# A minibinder for Prevotella nucleoside 2-deoxyribosyltransferase

Target, Prevotella nucleoside 2-deoxyribosyltransferase: MWKKQGSWNFFHAKLIPNSSIDYINATDTVLTEHIGLGSLSVKARTKEDDVHIYERDTEWLRSSDVLIAECTNPSHGVGYELAYAEARNIPVHIFYDKRKANISAMLNGNAYFKVYPYENEAEIYPVLDIILGNK

Starting binder: SPFSMIRPIHERANSMSREELEDFAEELEELMDEIDERLDEAEDPGDPEVRADMIRLLPLQILFRHVEHLLEEAEEEEEAAAQ

Co-folded model of the target and the binder:
């Protein structure tokens, strides 16, 4: 999810198994939150809205075959989702732009995460092809 | 590769002027906003249309980051030339 006054980076990916497993049980989700979102709008989120978002997003994570995340800009929500996916044994792949950021040691030092520094956005696509099982 | 068609667009962006990049970024934002609004309203992640929207969004987000980077370079060049 992203906005004009701030940015959300949201990667979605579907892992297609080589064994032709039923797609109904496979969903790929990449979520980021923009740090320093613009001011809350007139439609500011309530606690009830936050509960709905949490329940929906964790449901989507639980049904995912893989999590792909963009972590150049720090996000509390993305950090939580990465740990959530690890706890559920969901493979996690992390991209960050090494021109702009040093990734947190909490992400780079965790052997469960696959971390891919990039300095050209086009570098991401061959890695995504491998992750997603594309030819 | 499903991403093979997007690479020429990245190369075209490398040749855009600052004004063209700003227009392109705005177009990308509008496309991503439309998909994001549909995803916000979605209740079932197993719906094929939800999955298709997630997959459509991915290359747009990557391309948008590339355009943002090019805009930052153009701003830095203009600042350097003004000094």
């Amino acid at each position: 999810m992203w906005k004009k006054q701030g940015s959300w980076n949201f990667f979605h990916a579907k892992l297609i198994p080589n064994s032709s497993i039923d797609y109904i049980n496979a969903t790929d989700t990449v979520l980021t939150e923009h740090i320093g979102l613009g001011s809350l709008s007139v439609k500011a989120r309530t606690k009830e809205d936050d509960v709905h978002i949490y329940e929906r997003d964790t449901e989507w994570l639980r049904s995912s075959d893989v999590l792909i995340a963009e972590c150049t800009n720090p996000s509390h929500g993305v950090g939580y989702e990465l740990a959530y996916a690890e706890a559920r044994n969901i493979p996690v792949h992390i991209f960050y732009d090494k021109r702009k950021a040093n990734i947190s040691a909490m992400l780079n030092g965790n052997a469960y995460f696959k971390v891919y520094p990039y300095e050209n956005e086009a570098e991401i696509y061959p890695v995504l092809d491998i992750i997603l099982g594309n030819k | 590769s499903p991403f093979s068609m997007i690479r020429p667009i990245h190369e075209r962006a490398n040749s855009m002027s600052r004004e063209e990049l700003e227009d392109f970024a705005e177009e990308l934002e509008e496309l991503m906003d439309e998909i994001d609004e549909r995803l916000d309203e979605a209740e079932d992640p197993g719906d094929p249309e939800v999955r298709a929207d997630m997959i459509r969004l991915l290359p747009l987000q990557i391309l948008f980051r590339h355009v943002e980077h090019l805009l930052e370079e153009a701003e830095e060049e203009e600042e350097a030339a003004a000094q």

All structures here are modeled, so every effect on binding is a prediction rather than a measurement.

## Contacts around target Y125, F11 and W60

The first mutant is H10D + L58M. Binder H10, in helix 1, hydrogen-bonds to target Y125, while L58, in helix 3, packs against target F11 and L128. The pair is predicted to leave a poorer binder than the starting parent. D10 loses the hydrogen bond and M58 trades target F11 for I68; either could be responsible.

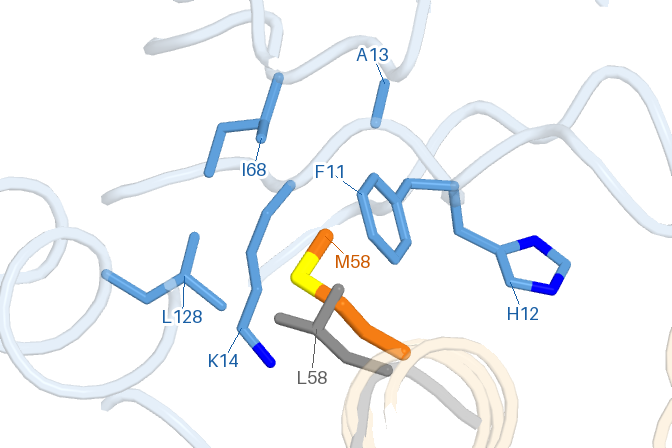
L58M near target F11, I68 and L128, with the old side chain gray, the new one orange and target residues blue. In every panel, a dashed line is a polar contact in that particular model; only those that persist from model to model count as bonds in the text.

L39F + L58R replaces that same L58 and helix 2's L39, which grazes target R56 and W60. The modeled hold on the target is far looser. No reliable pose emerges, but burying a charge among hydrophobic side chains is a plausible cause.

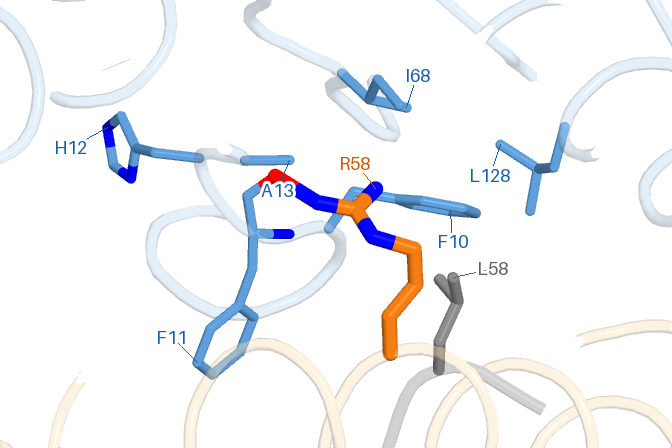
L58R with target F10, F11, I68 and L128.

In I6Q + E68N, binder I6 lies against target Y125 and E68 has no steady partner. This mutant is expected to bind about the same, so the parent stays. Q6 still covers the tyrosine, suggesting tolerance for a polar side chain, and N68 only brushes target N9.

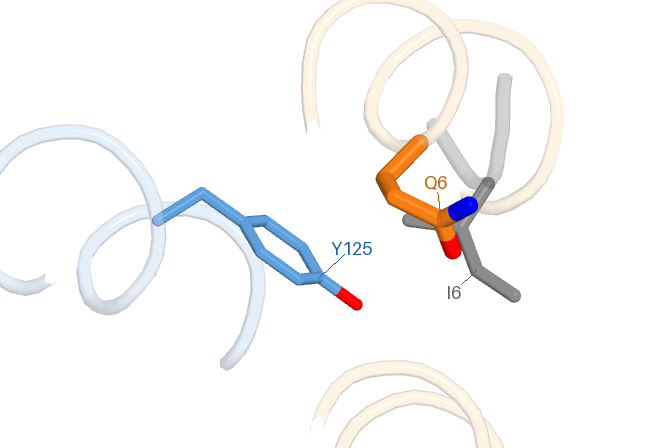
I6Q beside target Y125.

L39Y + L63V alters light contacts, L39 with target R56 and W60, and L63 with target Y125. Computed binding is much weaker. Y39 packs against both its neighbors, but binder D40 loses its backbone hydrogen bond to target R56 and A42 leaves target W60. The bulky ring may displace this edge.

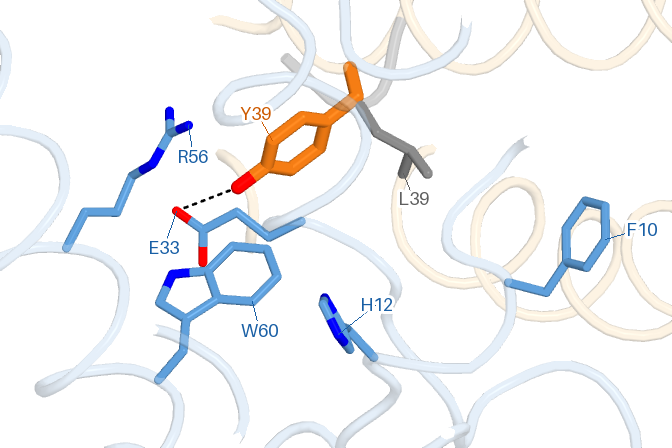
L39Y near target R56 and W60.

M32S + Q61A shortens side chains resting on target W2 and F11, respectively. Predicted binding is essentially unchanged, and neither is kept. S32 loses steady contact and A61 meets target W8, so the original contacts appear dispensable.

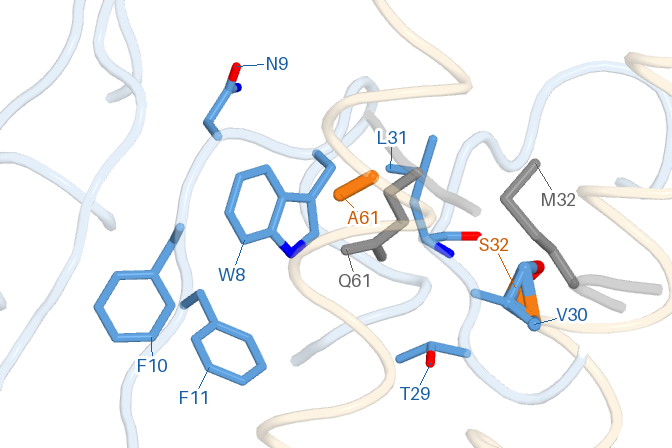
Q61A and M32S near target W8, N9, F10 and F11.

## Helix 3 and the preceding loop

G46K + H66K changes a loop glycine without steady contacts and a histidine that hydrogen-bonds to target E121. It is predicted to give a better binder and becomes the parent. K46 grazes target T29 and S63, K66 packs against E121 without the hydrogen bond, and binder M54 moves from target T27 to V30 and L31. Lysine may suit the nearby acid, though no salt bridge appears and neither substitution is tested alone.

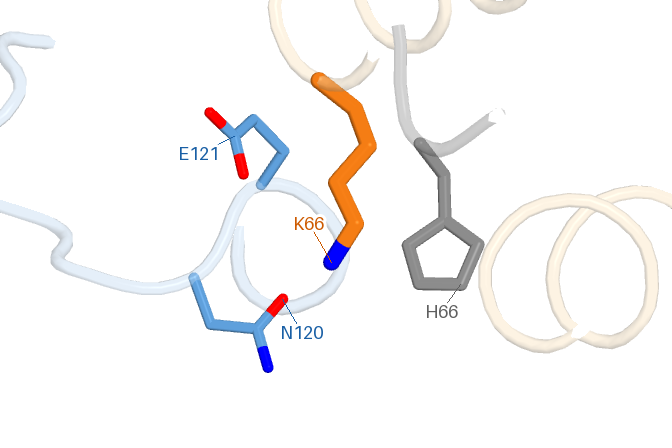
H66K beside target N120 and E121.

L57Y + L71Y replaces L57, which rests on target T32, and L71, which has no steady partner. The modeled hold is looser than the new parent's. Y71 reaches target M1, but Y57 loses contact, perhaps because the ring fits poorly where leucine sat.

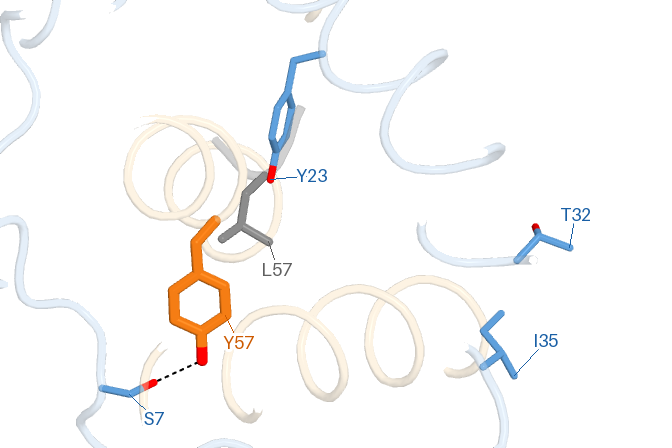
L57Y near target Y23, T32 and I35.

In E20V + R65N, binder E20 has no steady contact, whereas R65 forms a salt bridge with target E70 and a hydrogen bond to Y118. The mutant is predicted to bind worse than the parent. V20 stays unengaged and N65 packs only against target N9, likely lacking the reach and charge for arginine's partners.

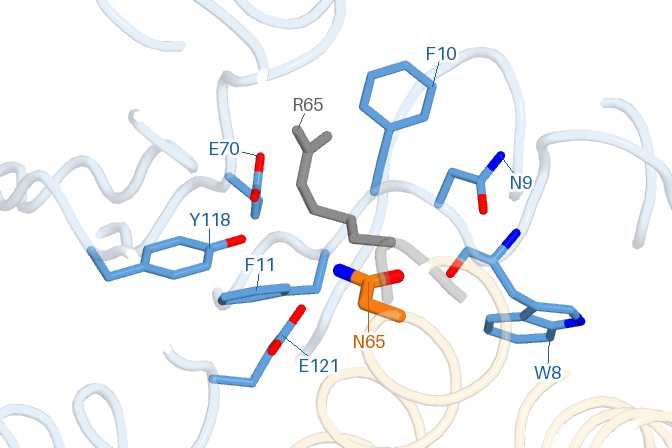
R65N with target N9, E70 and Y118.

K46H + K66N replaces both acquired lysines, one grazing target T29 and S63, the other against target E121. Computed binding is much weaker. H46 still brushes S63 and N66 still meets E121, but binder L39 loses a backbone hydrogen bond to target R56. Length or positive charge may matter at one or both sites.

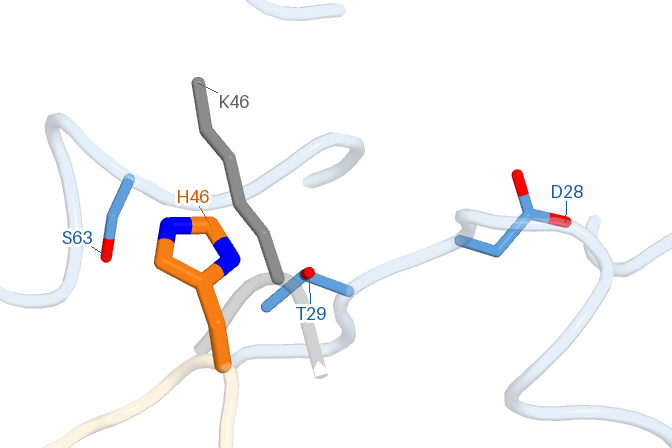
K46H near target D28, T29 and S63.

## The N-terminal segment and the flanking contacts

F3P + F24P replaces F3, which covers target Y125, L128 and L132, and F24, which has no steady target contact. Predicted binding is far poorer. P3 loses the patch, and binder S1 and P2 release target D129 and N134. Both the missing ring and a proline disturbing helix 2 could contribute.

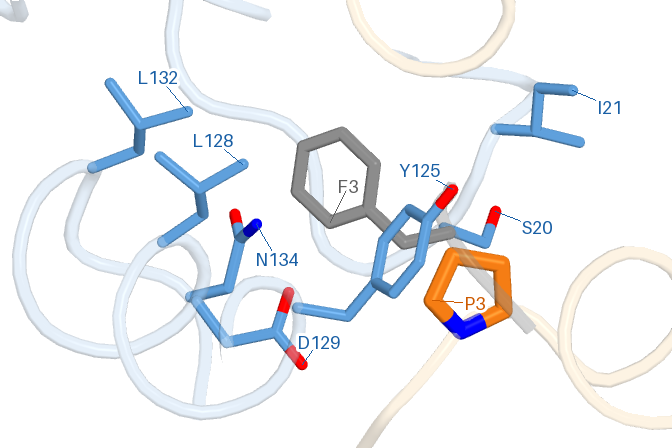
F3P near target Y125, L128, D129 and L132.

H10M + P45W changes H10, which touches target E121 and hydrogen-bonds to Y125, and P45, which lies on target W60 and S63. The result is predicted to be a much poorer binder. M10 adds target A122 but loses the hydrogen bond. W45 spreads over target R56, E59 and W60 while binder A42 leaves W60, suggesting a crowded loop.

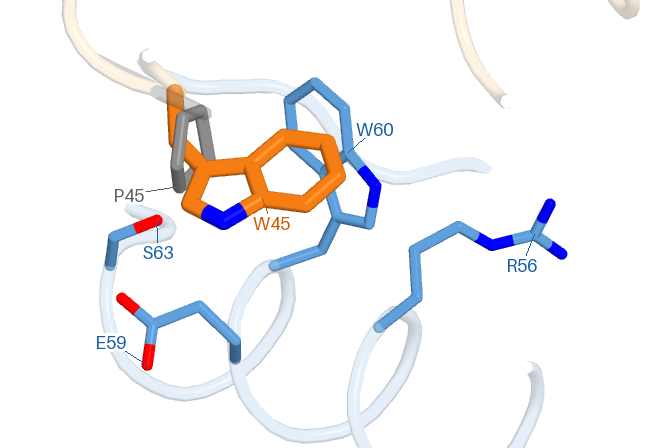
P45W near target R56, E59 and W60, with the old binder laid onto the new pose.

In L58I + H69D, binder L58 only brushes target L132 in this parent, while H69 hydrogen-bonds to target R99. The modeled hold is far looser. I58 meets target F10. D69 pairs with target K100 but sits near E121, and binder E72 loses its own K100 salt bridge. Repulsion and competition between acids may outweigh the new pairing.

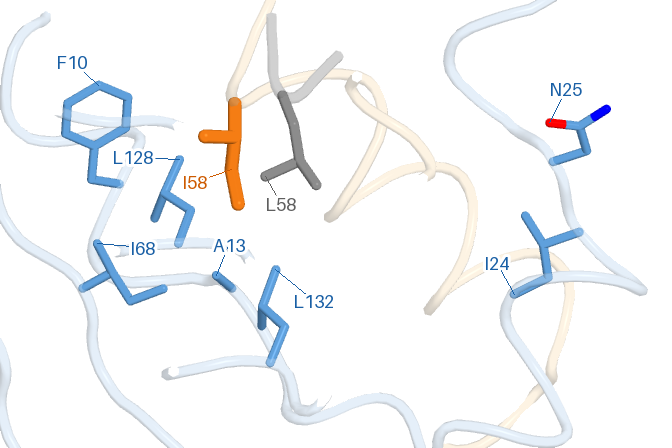
L58I near target F10, L128 and L132.

F3I + E20Y again removes the ring on target Y125, L128 and L132, along with the unengaged E20. It is expected to bind much worse. Y20 finds no partner, I3 reaches only target Y125 and P126, and binder S1 and P2 detach again. A large ring may be needed to seat the N-terminus.

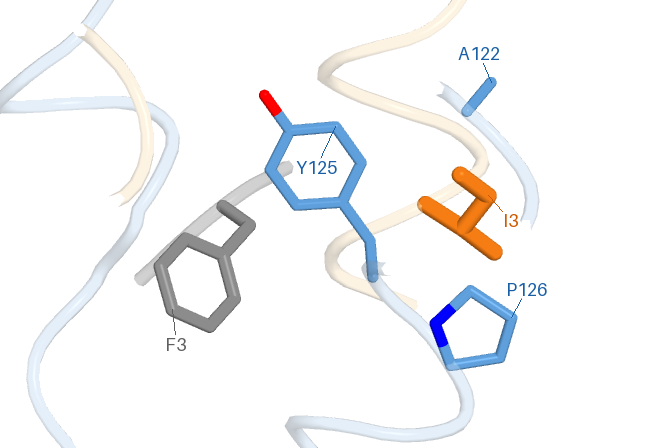
F3I near target A122, Y125 and P126, with the old binder laid onto the new pose.

R7Y + E68N changes helix 1's R7, which grazes target A122 and P126, and the unengaged E68. Computed binding is tighter, and this mutant becomes the parent. Y7 packs against target A122 and Y125, while N68 makes no steady contact. The added aromatic packing is the likelier cause, since E68N brought no predicted gain alongside I6Q, though R7Y is never tested alone.

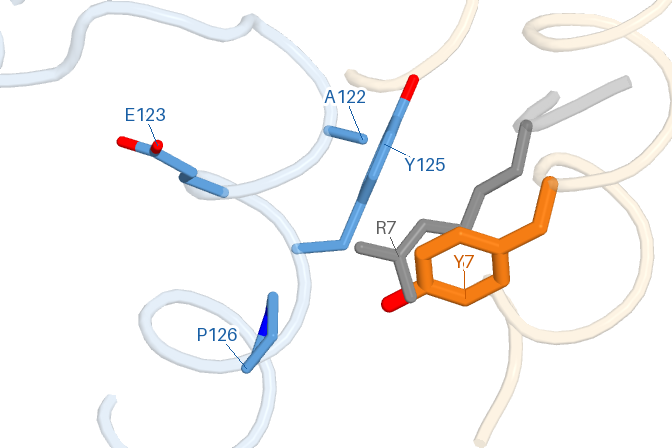
R7Y beside target A122, Y125 and P126.

## The edges at target R56 and E121

In L39F + D40S, binder L39 has a backbone hydrogen bond to target R56, which D40 only brushes. Predicted binding is about unchanged, so the parent stays. F39 and S40 both form backbone hydrogen bonds to R56, which may make side-chain identity secondary. This tolerance also points toward L58R as the trouble in L39F + L58R, although the parent differed.

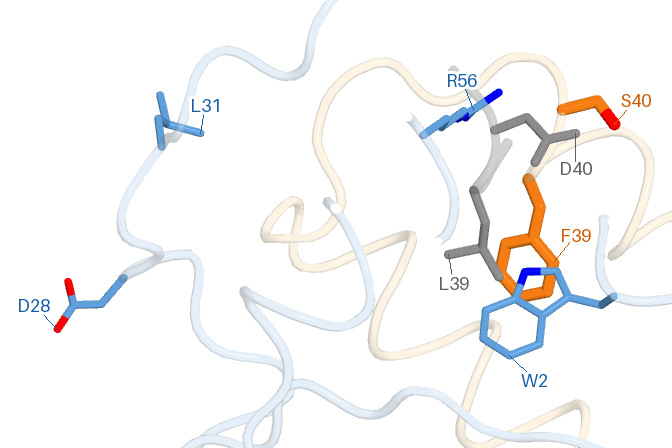
L39F and D40S near target L31 and R56.

I62V + H69D shortens I62, which lies against target E121, I124 and Y125, and replaces the histidine bonded to target R99. It is predicted to leave a much poorer binder. V62 keeps the same partners. D69 forms salt bridges with target R99 and K100 but approaches D97 and E121. Both H69D mutants fare badly in the predictions, consistent with repulsion from these acids.

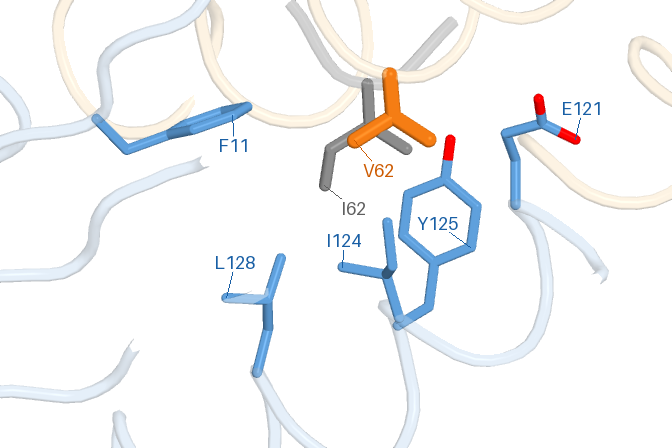
I62V near target E121, I124 and Y125.

H10F + K66L replaces the histidine bonded to target Y125 and the lysine against target E121. The modeled hold is far looser. F10 gains target A122 as binder Y7 loses it, and the hydrogen bond to Y125 disappears. L66 still touches E121, but a nonpolar side chain likely suits that acid poorly.

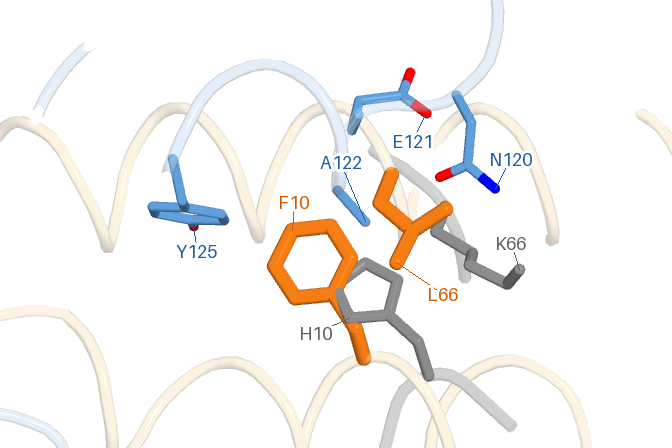
H10F and K66L near target E121, A122 and Y125.

## The interface as a whole

The best design carries R7Y + G46K + H66K + E68N. It is predicted to bind far better than the start, with a confidently modeled interface.

Final binder: SPFSMIYPIHERANSMSREELEDFAEELEELMDEIDERLDEAEDPKDPEVRADMIRLLPLQILFRKVNHLLEEAEEEEEAAAQ

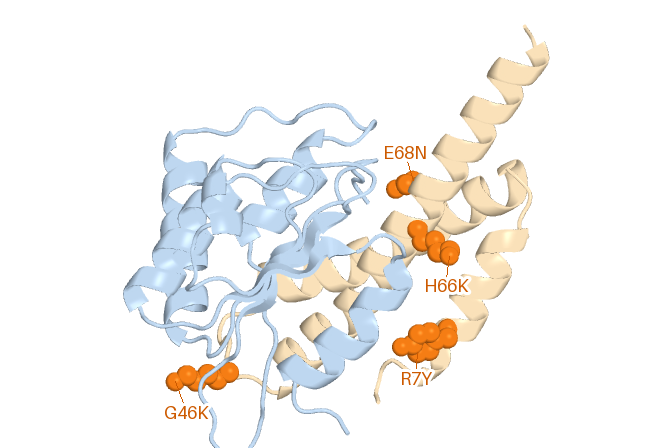
The final complex, target pale blue and binder pale orange, with side chains that differ from the start as orange spheres.

Because substitutions come in pairs and poses shift, preferences at single positions are inferences. The predictions favor covering the target helix from E121 to L132 with binder rings: F3 over Y125, L128 and L132, Y7 over A122 and Y125, and a histidine at 10 that can hydrogen-bond to Y125. Binder L58 and I62 supply aliphatic packing against target F11, L128 and I124.

At the polar end, they favor a long, positive binder R65 for target E70 and Y118, lysine at 66 beside target E121, histidine at 69 for target R99, and E72 for target K100. At the other edge, compact binder A42 and P45, with V50 and M54, surround target W60, backbone bonds hold target R56, and binder K46 is retained with an uncertain role. Binder positions 6, 32, 40, 61 and 68 appear more tolerant.

The predictions argue against charge at binder 58, an acid at 69, losing the ring at 3 or the hydrogen bond at 10, and proline within helix 2. They also discourage bulky rings at 45 and 57, and tyrosine at 39, where phenylalanine can be accommodated.